Researcher: The target is a MazG-like nucleotide pyrophosphohydrolase from Fromanvirus.
Target sequence: MPEYPANLPIKTLEDIERYAAEADRSNINVLDPTACNNNRARWSAAALHTYAKTVGAEDVEQAISDMLGDLLHLCDAAKLDFSELYDQGRWHYAAELGGE
Starting antibody, heavy-chain then light-chain, each numbered sequentially: VH: QVQLVQSGAEVKKPGASVKVSCKASGYTVTNAFVHWVRQAPGQGLEWMGTILTDAGLANYAQKFQGRVSMTRDTSTSTVYMELSSLRYEDTAVYYCARKDVPPPRGSSSDYDRSKVYWGQGTLVTVSS VL: QSVLTQPASVSGSPGQSITISCTGTSSDIGGFLYLSWYQQHPGKAPKLMIYEVSKRASGVSSRFSGSKSGNTASLTISGLQAEDEADYYCFSLDVNYKSVFGGGTKLTVL

Folding the sequences together gives this model.
Amino acid sequence: MPEYPANLPIKTLEDIERYAAEADRSNINVLDPTACNNNRARWSAAALHTYAKTVGAEDVEQAISDMLGDLLHLCDAAKLDFSELYDQGRWHYAAELGGE
Amino acid sequence: QVQLVQSGAEVKKPGASVKVSCKASGYTVTNAFVHWVRQAPGQGLEWMGTILTDAGLANYAQKFQGRVSMTRDTSTSTVYMELSSLRYEDTAVYYCARKDVPPPRGSSSDYDRSKVYWGQGTLVTVSS
Amino acid sequence: QSVLTQPASVSGSPGQSITISCTGTSSDIGGFLYLSWYQQHPGKAPKLMIYEVSKRASGVSSRFSGSKSGNTASLTISGLQAEDEADYYCFSLDVNYKSVFGGGTKLTVL
Repeated sequence: MPEYPANLPIKTLEDIERYAAEADRSNINVLDPTACNNNRARWSAAALHTYAKTVGAEDVEQAISDMLGDLLHLCDAAKLDFSELYDQGRWHYAAELGGE
Repeated sequence: QVQLVQSGAEVKKPGASVKVSCKASGYTVTNAFVHWVRQAPGQGLEWMGTILTDAGLANYAQKFQGRVSMTRDTSTSTVYMELSSLRYEDTAVYYCARKDVPPPRGSSSDYDRSKVYWGQGTLVTVSS
Repeated sequence: QSVLTQPASVSGSPGQSITISCTGTSSDIGGFLYLSWYQQHPGKAPKLMIYEVSKRASGVSSRFSGSKSGNTASLTISGLQAEDEADYYCFSLDVNYKSVFGGGTKLTVL
């Protein structure tokens, strides 16, 4: 499996599109936490790219910031507690870093 | 090398509370999952809950929800487990177990994903 | 709440191989990455033997191996020795992101 491309800058919508499209997922060893975490990053990159095109965000930081704000609106509409969901996300992220 | 030292044995009456501490030393890793696990005499291991130390977030086993509280003091690298409304069946050895959370990917580290550190255990006896 | 089922006891003679099973429901166990095996001698804290289903912890003898098939994980100890006599627990995350231990298996070396 090729390297994790963590050293390349991911700043523009073209960067996110390219990062999301990297095609090495078919051979991922499910017992390899680094490869699984790379896939998780690429899944969110694909979603962010679609969102950024929809709202007209100009770069990755703007797109992420705008999406976080819109998720607060979505949570209000769905009667979900964003803070609780964010805490759950922090837990899952830490577990995925440690392979738990 | 990380060492976990737990507070000493305690004898409590039914209805009281106990607070057990677990102090990490010898290593400066800031973020970890710390599990609390108990074992009644002659019984198996029972997971009580886990605290994520950076965030201070805790998840508890449903059996203990409402009577257990897990907290941390980052300045002393210590986590605490407090169990309230003690009953005779809470007599057990209480262990803390720590698994460090590695730095974000792309960081260099000698992190060993197989390392889980255990405290020495704290006997809590509930008797009248 | 999820349950991990282990046999209460297993036994074997020195030099033999034995296998300890850990079974859950298909929805709770069948696809997860994080199953561990712990060894516990009387009066001591548990010791991690196998993590992430099949990886040996540092310093653990190659006589210990782990595997998974469907919703059952297995710990296999080959070349059984007297010091392997202990209690063994599987440990995993359930679907509600809470941890769970199996009930434990006492291994007797005859």
Structures and binding outcomes here are all computed; no experiment stands behind them.

Researcher: Would heavy-chain F33E/A55D with light-chain E52W/Y97Q tighten or loosen the grip on the target? In the parent sequence, heavy-chain F33 lies against target W91, A94, A95 and E100, and light-chain Y97 against H92. Heavy-chain A55 is only marginally near R90, as is light-chain E52 near L31, P33 and G99.

Modeller: Loosen it, by a wide margin, according to the predictions. The parent sequence stays. The model gives no pose reliable enough to read new contacts from. One likely factor is that F33E puts a negative charge among greasy residues and beside the target's own E100, but four swaps came together, so the blame can't be assigned.

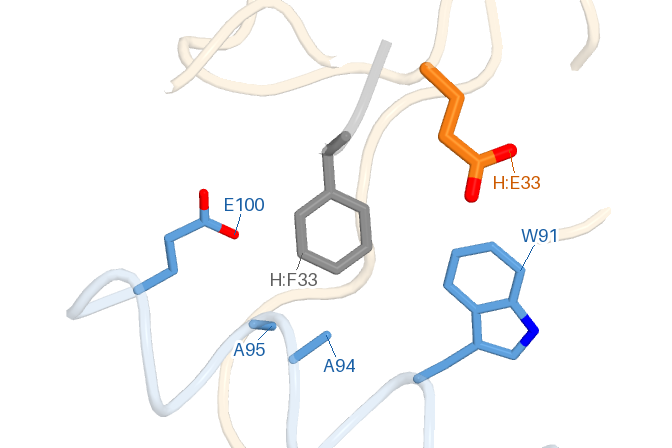
Heavy-chain F33E near target W91, A94, A95 and E100, with the old side chain gray, the new one orange and the target blue. Only one of the repeated predictions is pictured each time, with dashes for its possible hydrogen bonds; the text goes by what most predictions agree on, which may be fewer bonds.

Researcher: Tell me whether the heavy-chain L57R/R105L variant gains or loses affinity for the target. L57 rests on D87 and W91. R105 hydrogen-bonds to Y4 and to the backbone of N37.

Modeller: Neither; predicted affinity is about unchanged, and the swaps aren't kept. R57 stays against D87, where opposite charges plausibly help, but its contact with W91 goes. L105 has no steady partner. The pose also shifts, bringing light-chain Y97 onto W91, so losses and gains may offset each other.

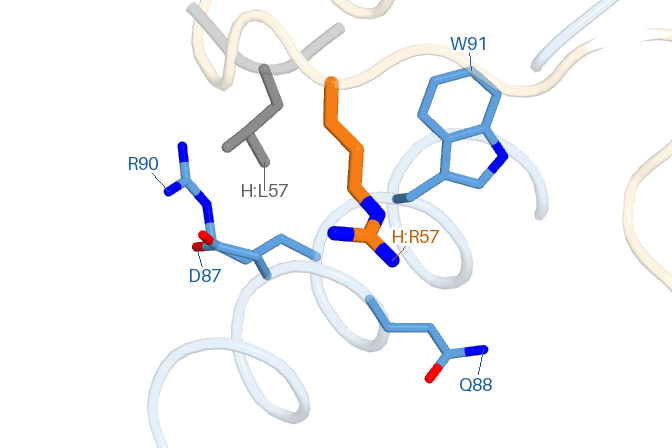
Heavy-chain L57R near target D87, Q88, R90 and W91.

Researcher: Where does heavy-chain L52T/L57V with light-chain Y34D/Y97R land relative to the parent sequence? L52 covers W91 and A94, L57 touches D87 and W91, Y34 sits on G99 and E100, and Y97 meets H92.

Modeller: Below it, in the predictions, so the parent sequence is unchanged. The modelled pose is too uncertain to list new contacts. Y34D would set an acid near E100, and like charges repel, which may contribute. The other three swaps could matter just as much.

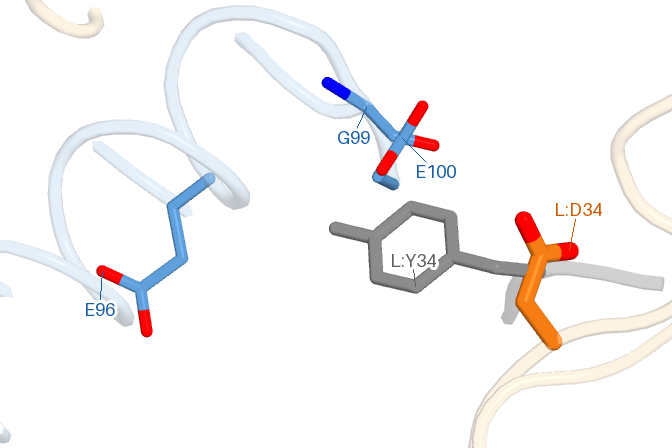
Light-chain Y34D, laid onto the earlier pose, near target E96, G99 and E100.

Researcher: Can I order heavy-chain R105L with light-chain E52I without worrying about losing binding? R105 still has its bonds to Y4 and N37, and E52 is only loosely near L31, P33 and G99.

Modeller: Yes, binding is predicted to improve, and this pair becomes the parent sequence. L105 again finds no steady contact, while I52 now nestles against L31 and P33. A greasy side chain probably suits those greasy neighbors better than a charged one. The two swaps were not tested apart, so I52 is only the likelier contributor.

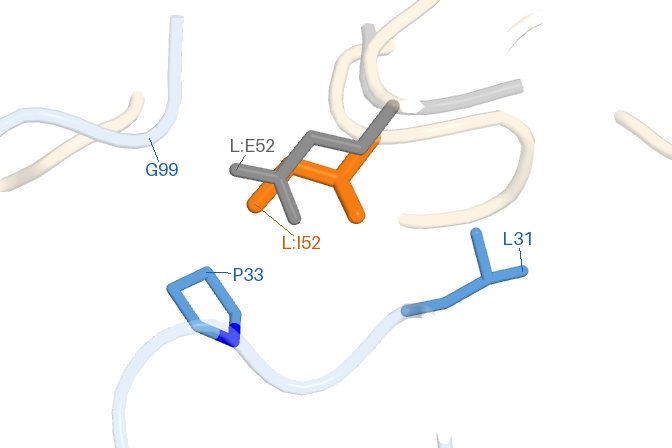
Light-chain E52I near target L31, P33 and G99.

Researcher: Does heavy-chain F33M/N59M/S109R with light-chain L93E strengthen how the binder holds onto the target? F33 lies on W91, A94, A95 and E100, and N59 on W91. S109 is just within reach of M1, and L93 of E100.

Modeller: No, predicted binding gets much weaker, and the parent sequence stands. There is again no trustworthy pose. Methionine is greasy but has no aromatic ring to set against W91, which may hurt at position 33. L93E also brings an acid toward E100, so the cause stays open.

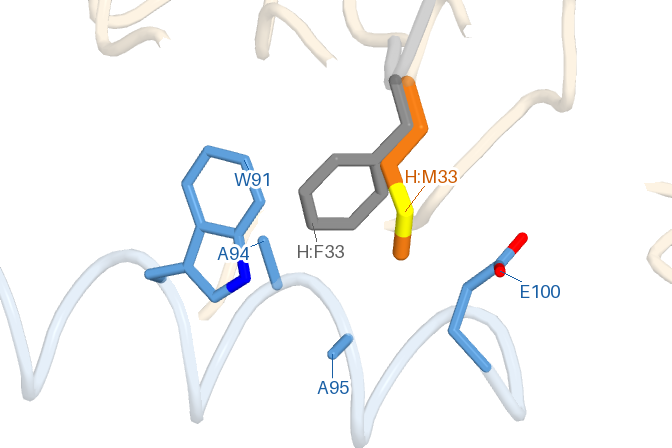
Heavy-chain F33M, laid onto the earlier pose, near target W91, A94, A95 and E100.

Researcher: Would heavy-chain R113H with light-chain Y34H tighten or loosen the grip? R113 forms a salt bridge with E3, touches P33 and G98, and hydrogen-bonds to the backbone of L97. Y34 rests on G99 and E100.

Modeller: Neither, likely; the candidate is predicted to be about level and isn't adopted. H113 loses the salt bridge but keeps P33 and G98, with a hydrogen bond to the G98 backbone. H34 bonds to the backbone of E100. Both histidines can still form polar contacts, which may be why little changes.

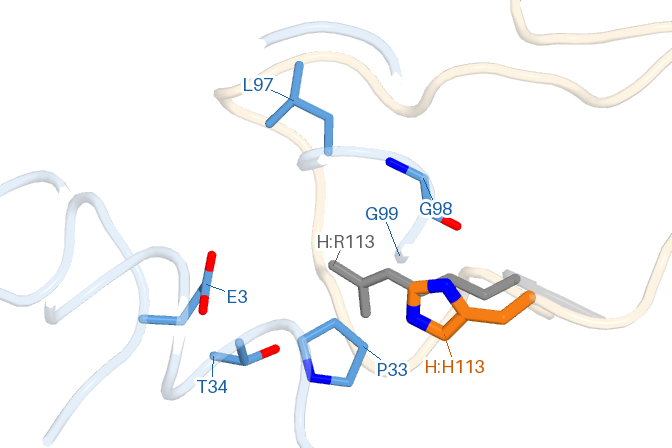
Heavy-chain R113H near target E3, P33, T34, L97, G98 and G99.

Researcher: Tell me whether heavy-chain A55P/L57Q with light-chain Y34D/I52V gains or loses affinity. A55 is at the edge of R90, L57 is on D87 and W91, Y34 on G99 and E100, and I52 on L31 and P33.

Modeller: It loses affinity, heavily, in the predictions, and the parent sequence remains. No dependable pose comes back. Y34D again places an acid near E100, a plausible source of repulsion, though no single swap is isolated.

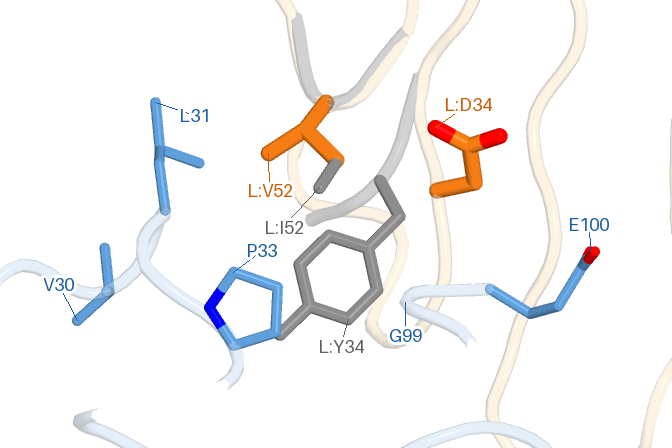
Light-chain I52V and Y34D, laid onto the earlier pose, near target V30, L31, P33, G99 and E100.

Researcher: Where does heavy-chain F33L with light-chain Y97L land relative to the parent sequence? F33 still covers W91, A94, A95 and E100, and Y97 still meets H92.

Modeller: Far below it, as predicted, so neither swap is carried forward. The pose can't be trusted. Both swaps replace an aromatic ring with a smaller greasy side chain, so lost ring contact is a reasonable guess, but the pair can't be separated.

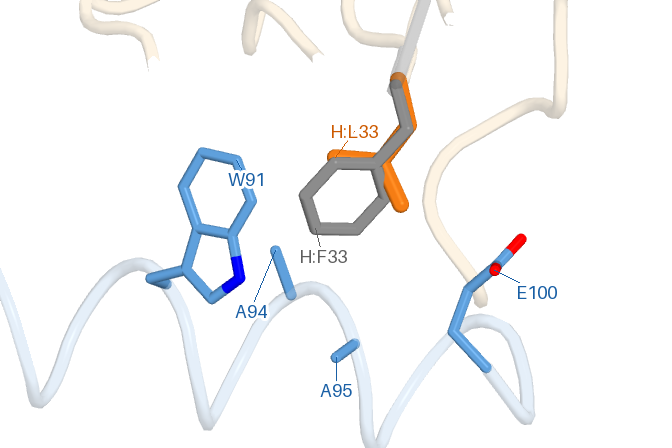
Heavy-chain F33L, laid onto the earlier pose, near target W91, A94, A95 and E100.

Researcher: Can I order heavy-chain P102L with light-chain I52E without worrying about losing binding? P102 sits against L97, and I52 against L31 and P33.

Modeller: No, predicted binding drops, and the parent sequence is kept. L102 has only a marginal contact with L97. E52 keeps P33 but loses L31, and a charged group is probably a poor match for that greasy leucine. Either swap could account for the drop.

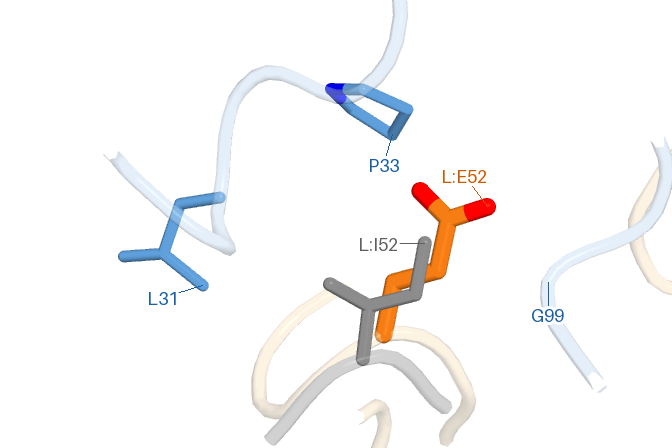
Light-chain I52E near target L31, P33 and G99.

Researcher: Does heavy-chain N59F with light-chain L33H strengthen the hold? N59 lies on W91, and L33 is only slightly in contact with L31.

Modeller: No, predicted binding gets much weaker, and the parent sequence stays. Without a reliable pose, the contacts can't explain why. Phenylalanine is much bulkier than asparagine, so crowding is possible, but that is only a guess.

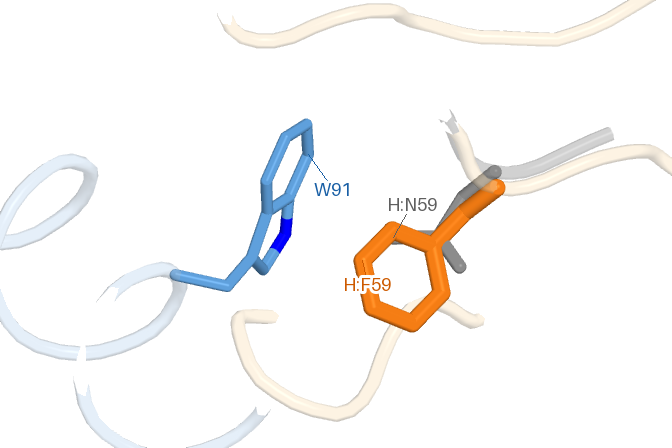
Heavy-chain N59F near target W91.

Researcher: Would heavy-chain K99H/P102K tighten or loosen the grip? K99 hydrogen-bonds to the backbone of G98 and touches G98 and E100, while P102 rests on L97.

Modeller: Loosen it, by a large predicted margin; the parent sequence is untouched. No credible pose emerges. Histidine is shorter than lysine and mostly uncharged, so it may serve less well beside E100. P102K, which puts a charge near L97, may matter too.

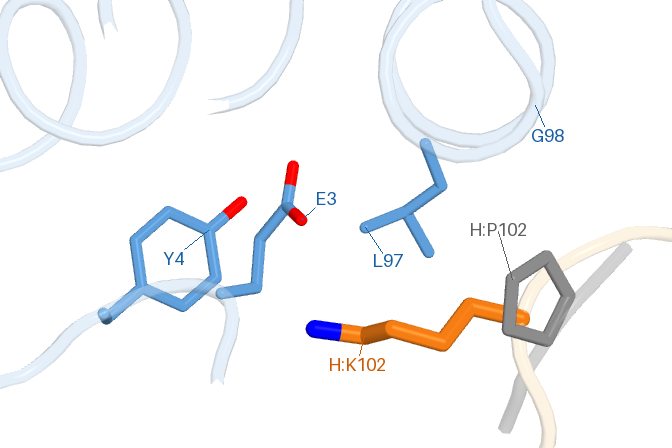
Heavy-chain P102K, laid onto the earlier pose, near target E3, Y4, L97 and G98.

Researcher: Tell me whether heavy-chain A58L/L105G/S108D with light-chain L93P gains or loses affinity. A58 is at the fringe of W91, L105 has no steady contact, S108 is near M1, and L93 is near E100.

Modeller: It gains affinity in the predictions and becomes the new parent sequence. G105 makes a hydrogen bond to E3 through its own backbone, and P93 now rests on E100. L58 and D108 have only slight contacts, with W91 and T34. The new contacts may help, but nothing shows which swap matters most.

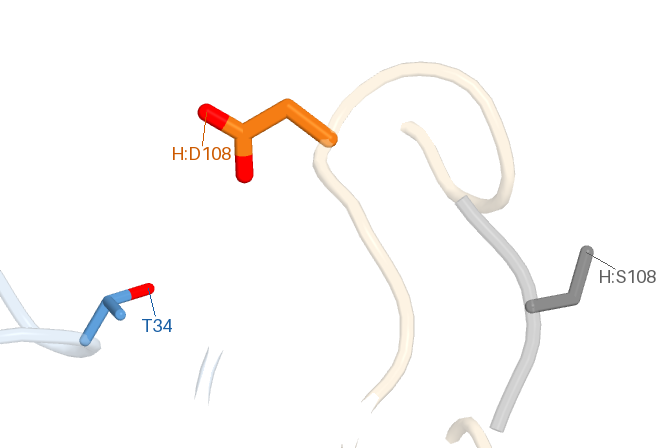
Heavy-chain S108D, with the old binder laid onto the new pose, near target T34.

Researcher: Where does heavy-chain F33L/R113M with light-chain G31L/L33F land relative to the parent sequence? F33 covers W91, A94 and A95. R113 has its salt bridge with E3 and its contacts with P33, L97 and G98. L33 touches L31, and G31 touches nothing steadily.

Modeller: Far below it, as predicted, so the parent sequence holds. L33 on the heavy-chain keeps only W91. M113 touches P33, G98 and G99 but can't pair with E3's charge. Light-chain F33 adds V30, and L31 on that chain still has no partner. The smaller side chain at heavy-chain 33 is a likely contributor, not a proven one.

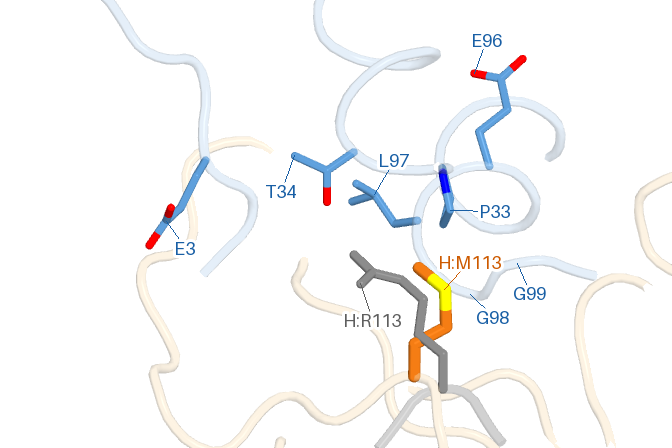
Heavy-chain R113M near target E3, P33, T34, E96, L97, G98 and G99.

Researcher: Can I order heavy-chain G106I with light-chain N96P without worrying about losing binding? G106 is marginally near P2 and E3, and N96 has no steady contact.

Modeller: Yes, binding is predicted to improve, and this pair becomes the parent sequence. I106 is only lightly in contact with E3 and T34, and P96 with H92. Elsewhere, light-chain Y34 gains V30 and a hydrogen bond to the backbone of E100, while heavy-chain H35 loses its bond to E100. These contacts don't clearly explain the gain.

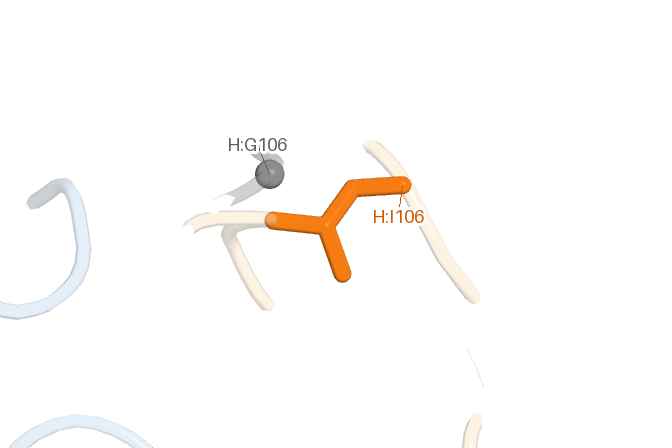
Heavy-chain G106I, with no target residue close enough to be drawn.

Researcher: Does heavy-chain K115A with light-chain L33K strengthen the hold? K115 has no steady contact, and L33 is just in reach of V30.

Modeller: No, predicted binding gets weaker, and the parent sequence stays. A115 still touches nothing steadily, while K33 brings a positive charge close to the target's R40. That repulsion is the likelier reason, though the swaps were paired.

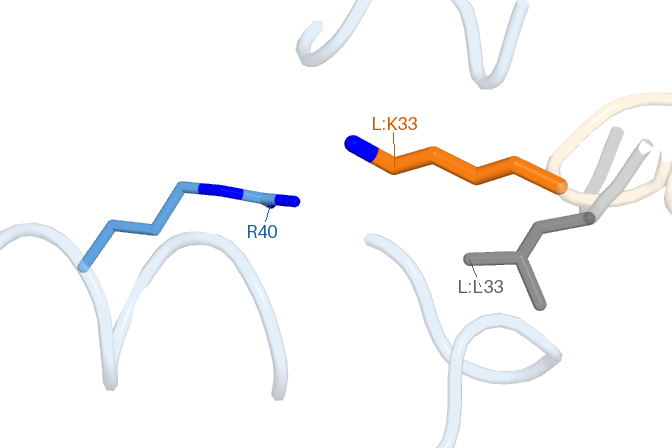
Light-chain L33K near target R40.

Researcher: Which sequence is best overall?

Modeller: The parent sequence that came from G106I/N96P. It is predicted to bind far better than the start, with moderate confidence in its interface.
Best design, heavy-chain then light-chain: VH: QVQLVQSGAEVKKPGASVKVSCKASGYTVTNAFVHWVRQAPGQGLEWMGTILTDAGLLNYAQKFQGRVSMTRDTSTSTVYMELSSLRYEDTAVYYCARKDVPPPGISDSDYDRSKVYWGQGTLVTVSS VL: QSVLTQPASVSGSPGQSITISCTGTSSDIGGFLYLSWYQQHPGKAPKLMIYIVSKRASGVSSRFSGSKSGNTASLTISGLQAEDEADYYCFSPDVPYKSVFGGGTKLTVL

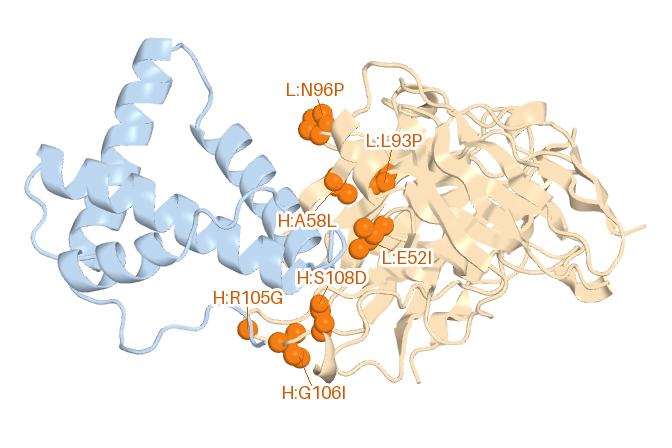
The whole complex, target pale blue and binder pale orange, with side chains that differ from the start as orange spheres.

Researcher: So what does this target want from a binder?

Modeller: The predictions favor an aromatic ring at heavy-chain 33, against W91, A94 and A95: every candidate with E, M or L there falls far behind, always alongside other swaps. Around W91, they favor keeping heavy-chain L52 and N59; both bulkier swaps at 59 lose, also in mixtures. Position 57 may tolerate arginine beside D87.

Near the target's 97 to 100 stretch, keep heavy-chain K99 and P102. Heavy-chain 113 seems to want a polar side chain that can hydrogen-bond, since arginine and histidine hold level while methionine appears only in a losing mixture. On the light-chain, 52 favors greasy isoleucine by L31, and 34 favors tyrosine or histidine.

Avoid acids near E100 and extra positive charge near R40. Because no swap was tested alone, treat these as leanings, not rules.